# Fitting a minibinder to an archaeal dihydroneopterin aldolase

The site on this archaeal dihydroneopterin aldolase posed a problem of mixed chemistry. Across its helices, strands and loops, greasy side chains lay beside polar groups, and a binder covering the former had to replace the water around the latter with hydrogen bonds of its own.

Target: MEFSKGELNNREKVAFELGIKLGAIFHQFIGTPVSEKTKDSLENSIEESIKNQPYVEDVEIKIDLEEEEEYTSLSPQEIDSRVIIEVEDKRGIGRLKYTDNYPLMWIDRIKEKNNS

Starting binder, 92 residues: NKTKKQIKKILGHLRKFLDAKLELFLKYGAKRKDVDVDVFMPSKTTAKIVIDRLKLEFPDVSEELWKYIKKQFKKMMKELKKLLKKIKKLFQ

Co-folded model of the target and the binder:
């Protein structure tokens, strides 16, 4: 059999890509200088950076700063992320959000790609 | 003067950014033999985004001075990588 039993199916590929992208958002952008004035621009910059990567259909970043001070460093509690990955016929949605004192990453669901 | 004060503040923000990477490494990476230190190092894209954010906040700083700042940032990132590797060895 030429196709491999060890070859990842599209659901497995989506799950792997979600893990990579959620991890990238967290590890790359925590600590980034940000203020209330600049947070919307930072959200857009992160979204575009991740959207340019393979398989990324959409990224939504929401930053809610705890401090009103003019300039601070982005902390794990302040970022909420939603990433949508598509690989061929599969589509997955993943989240990064600080939950129960931990920057939790999870897969909401992986389903058939909606054809439009 | 104003320019020197701005440069010090910018470098301070870059230091705090890299300190956050060190903190993440200490919490989530130092004891994990299966996690490369490079996971915690800023990518080229991330570094550019950080600089671009600071440029928005400090619009009066000349591009010549931004070249200096970027050079200093690269040096700071190299030192961070060396530090992460040293810490990793302590946990092997």
């Amino acid at each position: 059999m030429e196709f491999s039993k060890g070859e990842l199916n599209n659901r497995e590929k989506v799950a792997f890509e979600l893990g990579i992208k959620l991890g990238a958002i967290f590890h790359q952008f925590i600590g980034t200088p940000v203020s209330e004035k600049t947070k919307d621009s930072l959200e857009n910059s992160i979204e575009e950076s991740i959207k340019n990567q393979p398989y990324v259909e959409d990224v939504e970043i929401k930053i809610d700063l705890e401090e009103e001070e003019e300039y601070t460093s982005l902390s794990p509690q302040e970022i909420d992320s939603r990433v949508i990955i598509e690989v061929e016929d599969k589509r997955g949605i993943g989240r990064l959000k600080y939950t129960d004192n931990y920057p939790l990453m999870w897969i909401d669901r992986i389903k058939e790609k909606n054809n439009s | 003067n104003k320019t020197k004060k701005q440069i010090k503040k910018i470098l301070g923000h870059l230091r705090k950014f890299l300190d956050a990477k060190l903190e993440l490494f200490l919490k989530y990476g130092a004891k994990r033999k299966d996690v490369d230190v490079d996971v915690f190092m800023p990518s080229k894209t991330t570094a550019k985004i950080v600089i671009d954010r600071l440029k928005l906040e400090f619009p009066d700083v000349s591009e010549e001075l931004w070249k200096y700042i970027k050079k200093q940032f690269k040096k700071m990132m190299k030192e961070l990588k060396k530090l992460l590797k040293k810490i990793k060895k302590l946990f092997q």

All structures and binding effects described here came from computation, not measurement. Each step mutated the template, meaning the best binder so far. The first template had no reliably modelled position on the target.

## Step 1: phenylalanine 40 to methionine, methionine 41 to tyrosine

The variant's predicted grip on the target loosened. These mutations moved an aromatic ring along a binder loop, but neither design docked convincingly, so contacts offered no explanation.

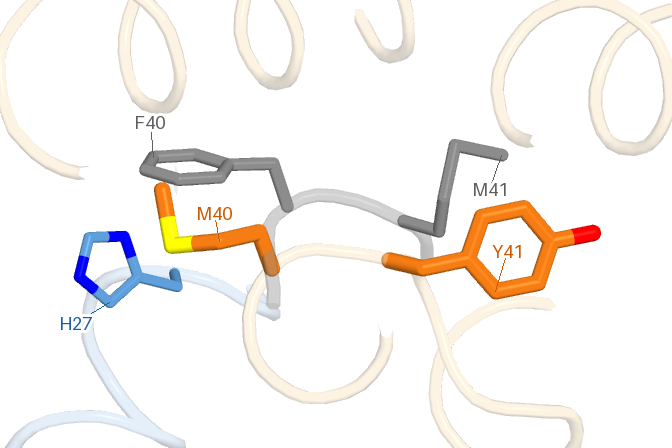
Phenylalanine 40 to methionine and methionine 41 to tyrosine near target His27, with old side chains gray, new ones orange and target residues blue. Throughout, dashed lines are the polar contacts of just the one model drawn; the discussion ignores those that don't recur across predictions.

## Step 2: lysine 21 to asparagine, isoleucine 49 to glutamate

If tested, this pair would be expected to trail the template. The binder's first helix lost a positive charge and its second gained a negative one, while the pose stayed uncertain.

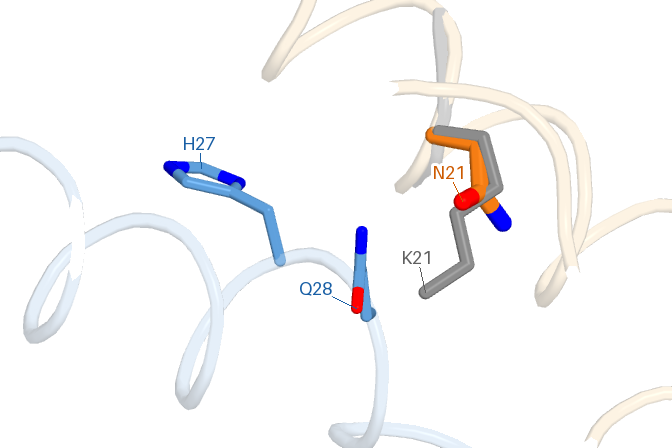
Lysine 21 to asparagine near target His27 and Gln28, with the old binder overlaid on the new pose.

## Step 3: threonine 46 to tyrosine, arginine 53 to phenylalanine

The computed binding outcome was a loss against the template. Adding two aromatic rings to the second helix produced no trustworthy interface to interpret.

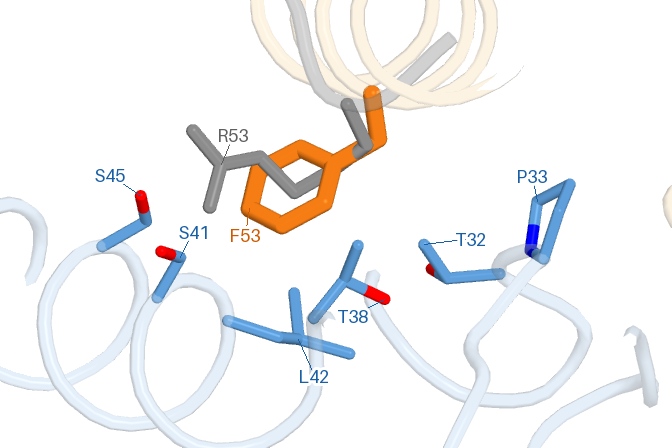
Arginine 53 to phenylalanine near target Pro33, Thr38 and Leu42.

## Step 4: lysine 9 to glycine, leucine 24 to valine

These mutations left the binder's predicted potency about the same. Both shortened side chains on the first helix, and docking remained unresolved.

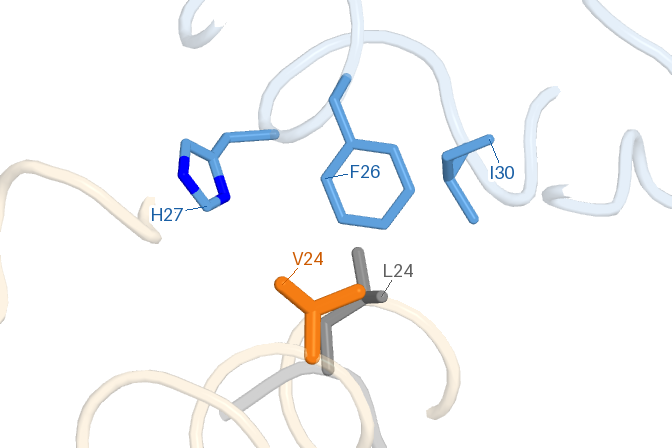
Leucine 24 to valine near target Phe26, His27 and Ile30.

## Step 5: histidine 13 to leucine, arginine 53 to glutamine

I'd call this pair a big winner for predicted binding, and it became the template. A well-defined pose emerged, with binder Leu13 resting against target Tyr71. Binder Gln53 hydrogen-bonded to the target's Thr38 and to the backbone of its Pro33 and Leu42, also packing against Leu42.

Leucine plausibly suited the aromatic neighbor, while glutamine could donate and accept hydrogen bonds without arginine's charge. Their separate contributions were unknown.

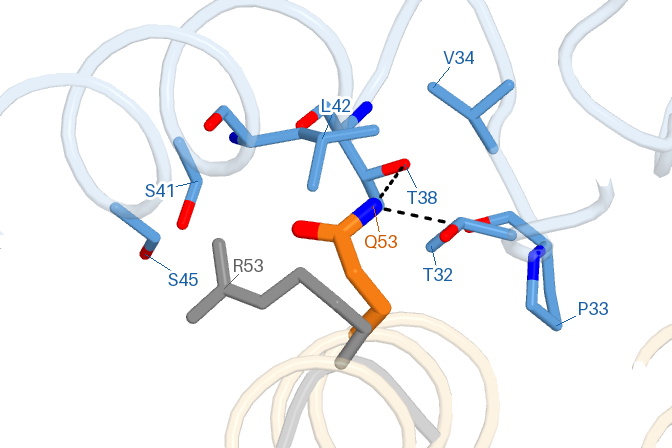
Arginine 53 to glutamine among target Pro33, Thr38 and Leu42.

## Step 6: lysine 9 to proline, methionine 41 to tyrosine

The modelled grip neither tightened nor loosened appreciably. Binder position 9 lost its packing against target Tyr71, while binder Val39 gained contact with target His27. Position 41 kept its hydrogen bond to target Gln28, made through the binder's backbone and therefore available to either residue.

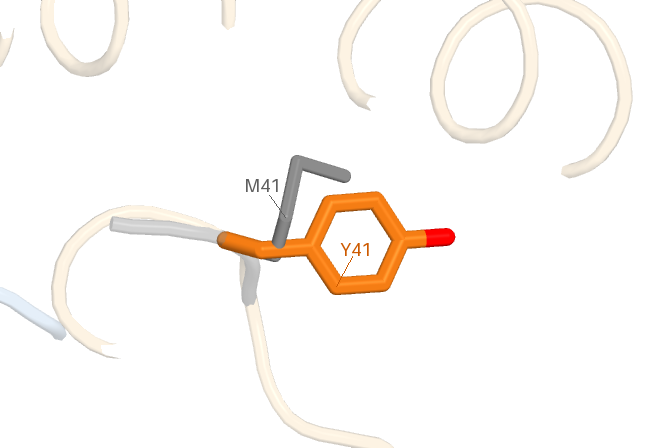
Methionine 41 to tyrosine, with no target residue near enough to show.

## Step 7: phenylalanine 17 to tyrosine, leucine 54 to aspartate

In a test, this variant would be expected to fall far behind the template. Binder Phe17 had lain against target Gly31 and Thr32, and binder Leu54 against target Pro33; now no dependable pose remained. Burying a hydroxyl or a carboxylate there may have been costly, though either mutation could have been responsible.

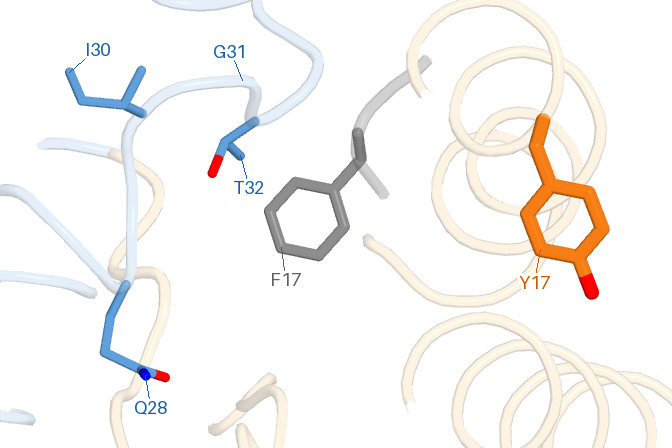
Phenylalanine 17 to tyrosine near target Gly31 and Thr32, with the variant overlaid on the earlier pose.

## Step 8: tyrosine 28 to phenylalanine, leucine 54 to methionine

Relative to the template, the predicted outcome was a loss. Binder Tyr28 had grazed target Phe26, His27 and Pro103, whereas phenylalanine brushed only Phe26. Binder Met54 still met target Pro33, but binder Gln53 traded a backbone partner, target Pro33, for target Thr38, which binder Leu56 stopped touching. The second helix may have settled less favorably.

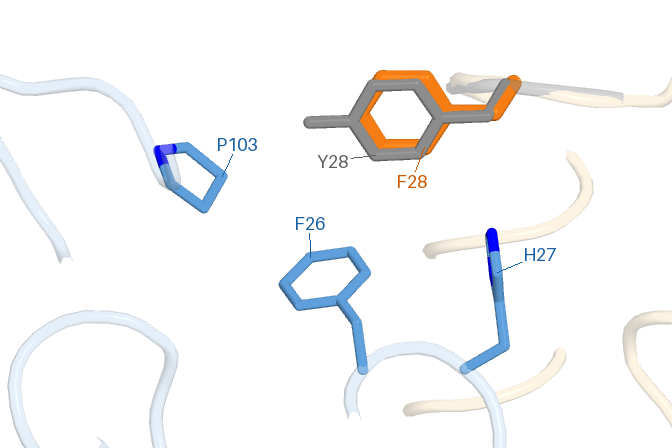
Tyrosine 28 to phenylalanine near target Phe26, His27 and Pro103.

## Step 9: lysine 16 to arginine, serine 43 to arginine

These mutations rendered the binder neither more nor less potent in the prediction. Binder position 16 still only skimmed the target near Ser73. Binder Arg43 replaced serine's side-chain hydrogen bond to target Gln28 with packing and kept the backbone bond. Binder Glu57 lost its backbone bond to target Tyr71 at no evident net cost.

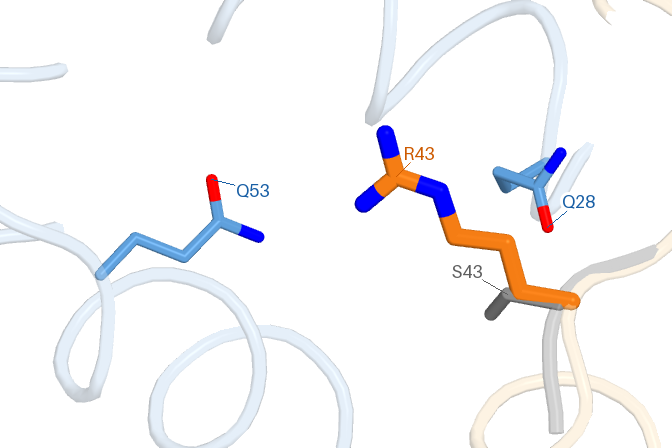
Serine 43 to arginine near the target's Gln28 and Gln53.

## Step 10: lysine 21 to histidine, glutamate 57 to isoleucine

I'd call this pair a winner for modelled binding, and it became the template. Binder Glu57 had hydrogen-bonded to target Ser35, Thr38 and Tyr71; isoleucine instead packed against target Pro33, Val34 and Tyr71. Binder His21 kept lysine's bonds to the backbone of target His27 and Gln28, lost the one to Ile30, and packed against Gln28.

Nearby, binder Leu13 reached target Pro33, and binder Gln53 exchanged its earlier backbone partners for target Thr38. Nonpolar packing and less buried charge may have outweighed the lost hydrogen bonds, but neither mutation was tried alone.

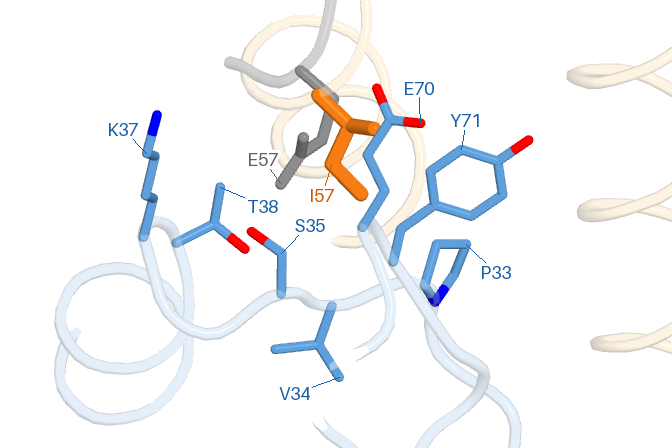
Glutamate 57 to isoleucine among target Pro33, Val34, Ser35, Thr38 and Tyr71.

## Step 11: isoleucine 57 to valine, phenylalanine 58 to methionine

The predicted grip loosened sharply. Binder Val57 touched target Thr38 and Tyr71 but missed Pro33 and Val34. Binder Met58 still met target Tyr71, though without an aromatic ring. Being hydrophobic was apparently not enough; reach or shape probably mattered too.

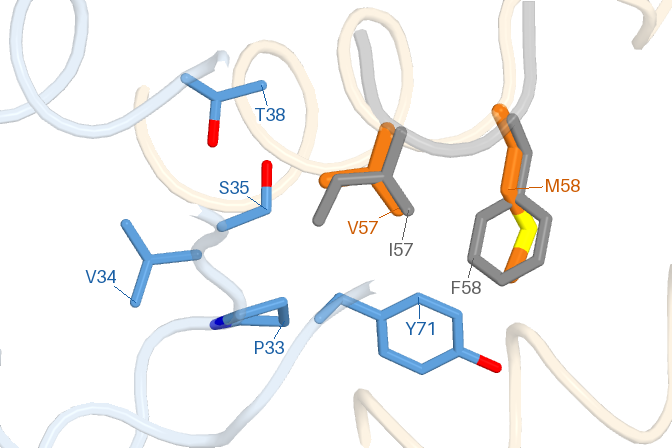
Isoleucine 57 to valine and phenylalanine 58 to methionine near target Pro33, Val34 and Tyr71.

## Step 12: leucine 56 to lysine, serine 62 to proline

If tested, this variant would be expected to finish about level with the template. Binder Lys56 leaned on target Ser41 where leucine had met Thr38, suggesting an edge position with room for charge. Binder position 62 made no lasting contact either way.

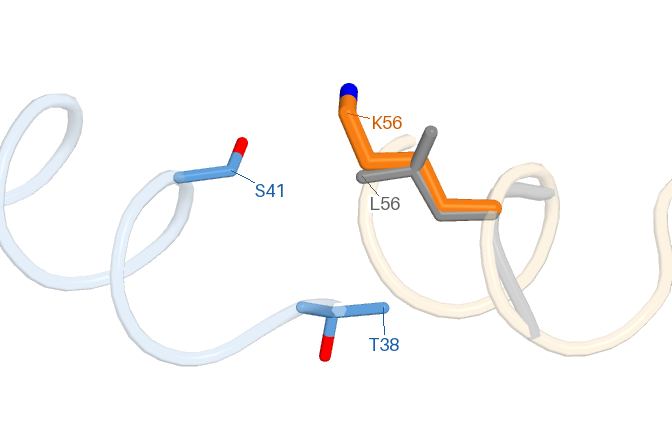
Leucine 56 to lysine near target Thr38 and Ser41.

## Step 13: valine 39 to phenylalanine, serine 62 to proline

The computed outcome against the template was a wash. Binder Val39 had brushed target His27 and Gln28, and the larger ring merely brushed Gln28. Binder Pro62 again stayed clear of the interface.

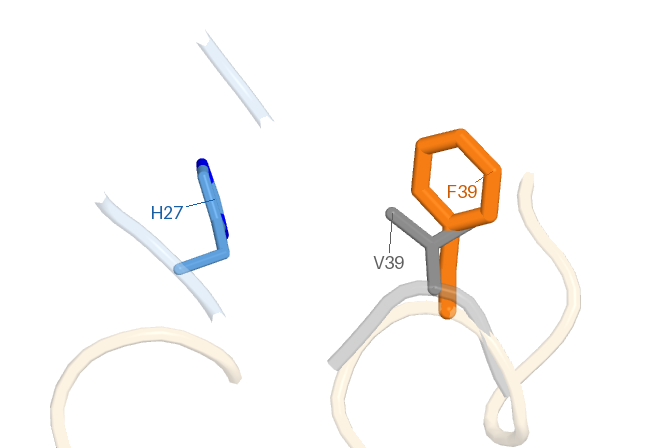
Valine 39 to phenylalanine near target His27.

## Step 14: valine 39 to phenylalanine, threonine 45 to glutamate

This pair left modelled potency essentially unchanged. Binder Phe39 now packed against target His27, and binder Glu45 turned threonine's glancing contact with target Ser49 into packing and a hydrogen bond. The added contacts brought no clear benefit, perhaps because water served that serine equally well.

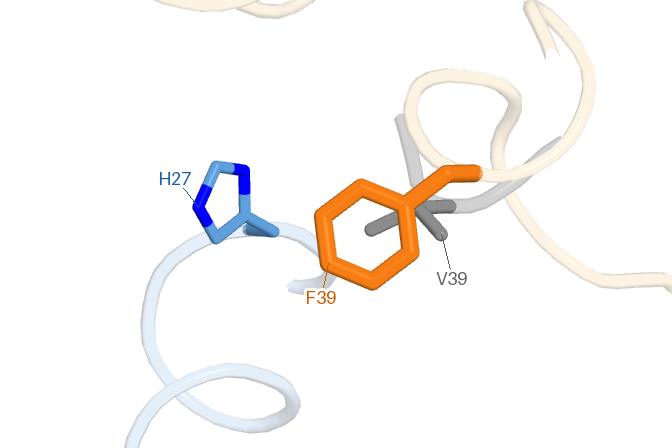
Valine 39 to phenylalanine beside target His27.

## Step 15: lysine 9 to glutamine, leucine 90 to lysine

I'd call these mutations neutral for predicted binding. Binder Gln9 hydrogen-bonded to target Tyr71, which lysine had only grazed. Binder position 90, on the third helix, had no persistent target contact before or after.

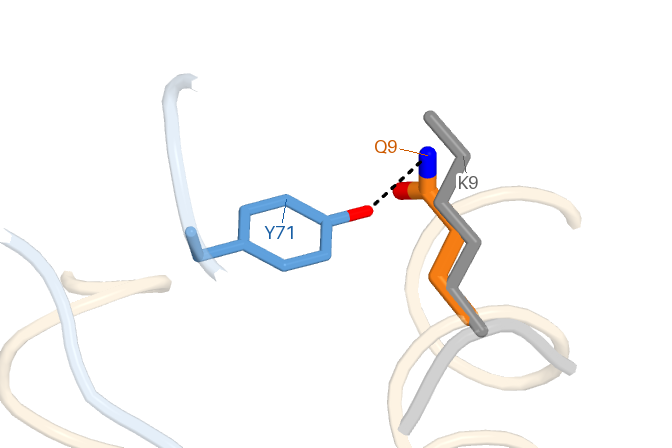
Lysine 9 to glutamine near target Tyr71.

## Step 16: phenylalanine 17 to leucine, isoleucine 57 to arginine

The computed grip became much looser. Binder Leu17 kept contact with target Gly31 but lost Thr32. Binder Arg57 hydrogen-bonded to the backbone of target Glu70 and packed against Thr38 and Tyr71, giving up Pro33 and Val34. Binder Gln53 also shifted its hydrogen bonding from target Thr38 to Ser41. The new polar contacts apparently could not replace the lost packing.

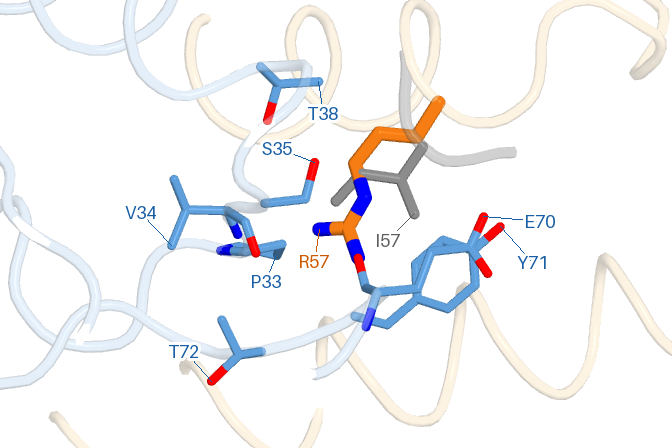
Isoleucine 57 to arginine near target Pro33, Val34, Glu70 and Tyr71.

## Step 17: leucine 13 to glutamine, serine 43 to threonine

In a test, this pair would be expected to roughly match the template. Binder Gln13 kept its packing against target Tyr71, lost Pro33 and gained a hydrogen bond to Ser73, possibly an even trade. Binder Thr43 preserved both of serine's bonds to target Gln28.

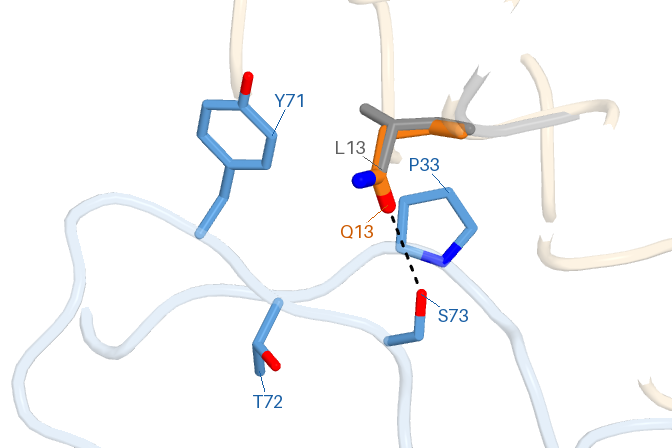
Leucine 13 to glutamine near target Pro33, Tyr71 and Ser73.

## What the predictions favored

The best design came from step 10 and was predicted to bind far better than the start. It carried histidine 13 to leucine, lysine 21 to histidine, arginine 53 to glutamine and glutamate 57 to isoleucine.

Final binder: NKTKKQIKKILGLLRKFLDAHLELFLKYGAKRKDVDVDVFMPSKTTAKIVIDQLKLIFPDVSEELWKYIKKQFKKMMKELKKLLKKIKKLFQ

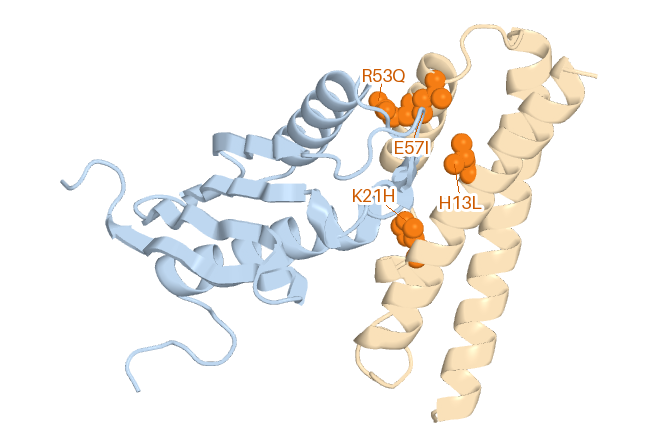
The final complex, with the target pale blue, the binder pale orange and mutated side chains as orange spheres.

The predictions favored close nonpolar packing over target Gly31 to Val34 and Tyr71. The binder supplied it through aromatic Phe17 and Phe58 and aliphatic Val50, Leu54 and Ile57, with position 13 accepting leucine or glutamine. Binder Leu24, Phe40 and Ile49 extended the cover to target Phe26, His27 and Phe29.

Around this patch, the models favored neutral hydrogen-bonding groups. Binder Gln53 engaged target Thr38, while binder His21, Thr46 and the backbone at 41 and 43 engaged target Gln28. Binder positions 9, 16, 39, 45, 56, 62 and 90 tolerated the replacements tried in neutral pairs.

The changes to avoid were smaller or more polar side chains in the packed center. Every large predicted loss altered two of binder positions 17, 54, 57 and 58, so the warning applied to that cluster more firmly than to any one member.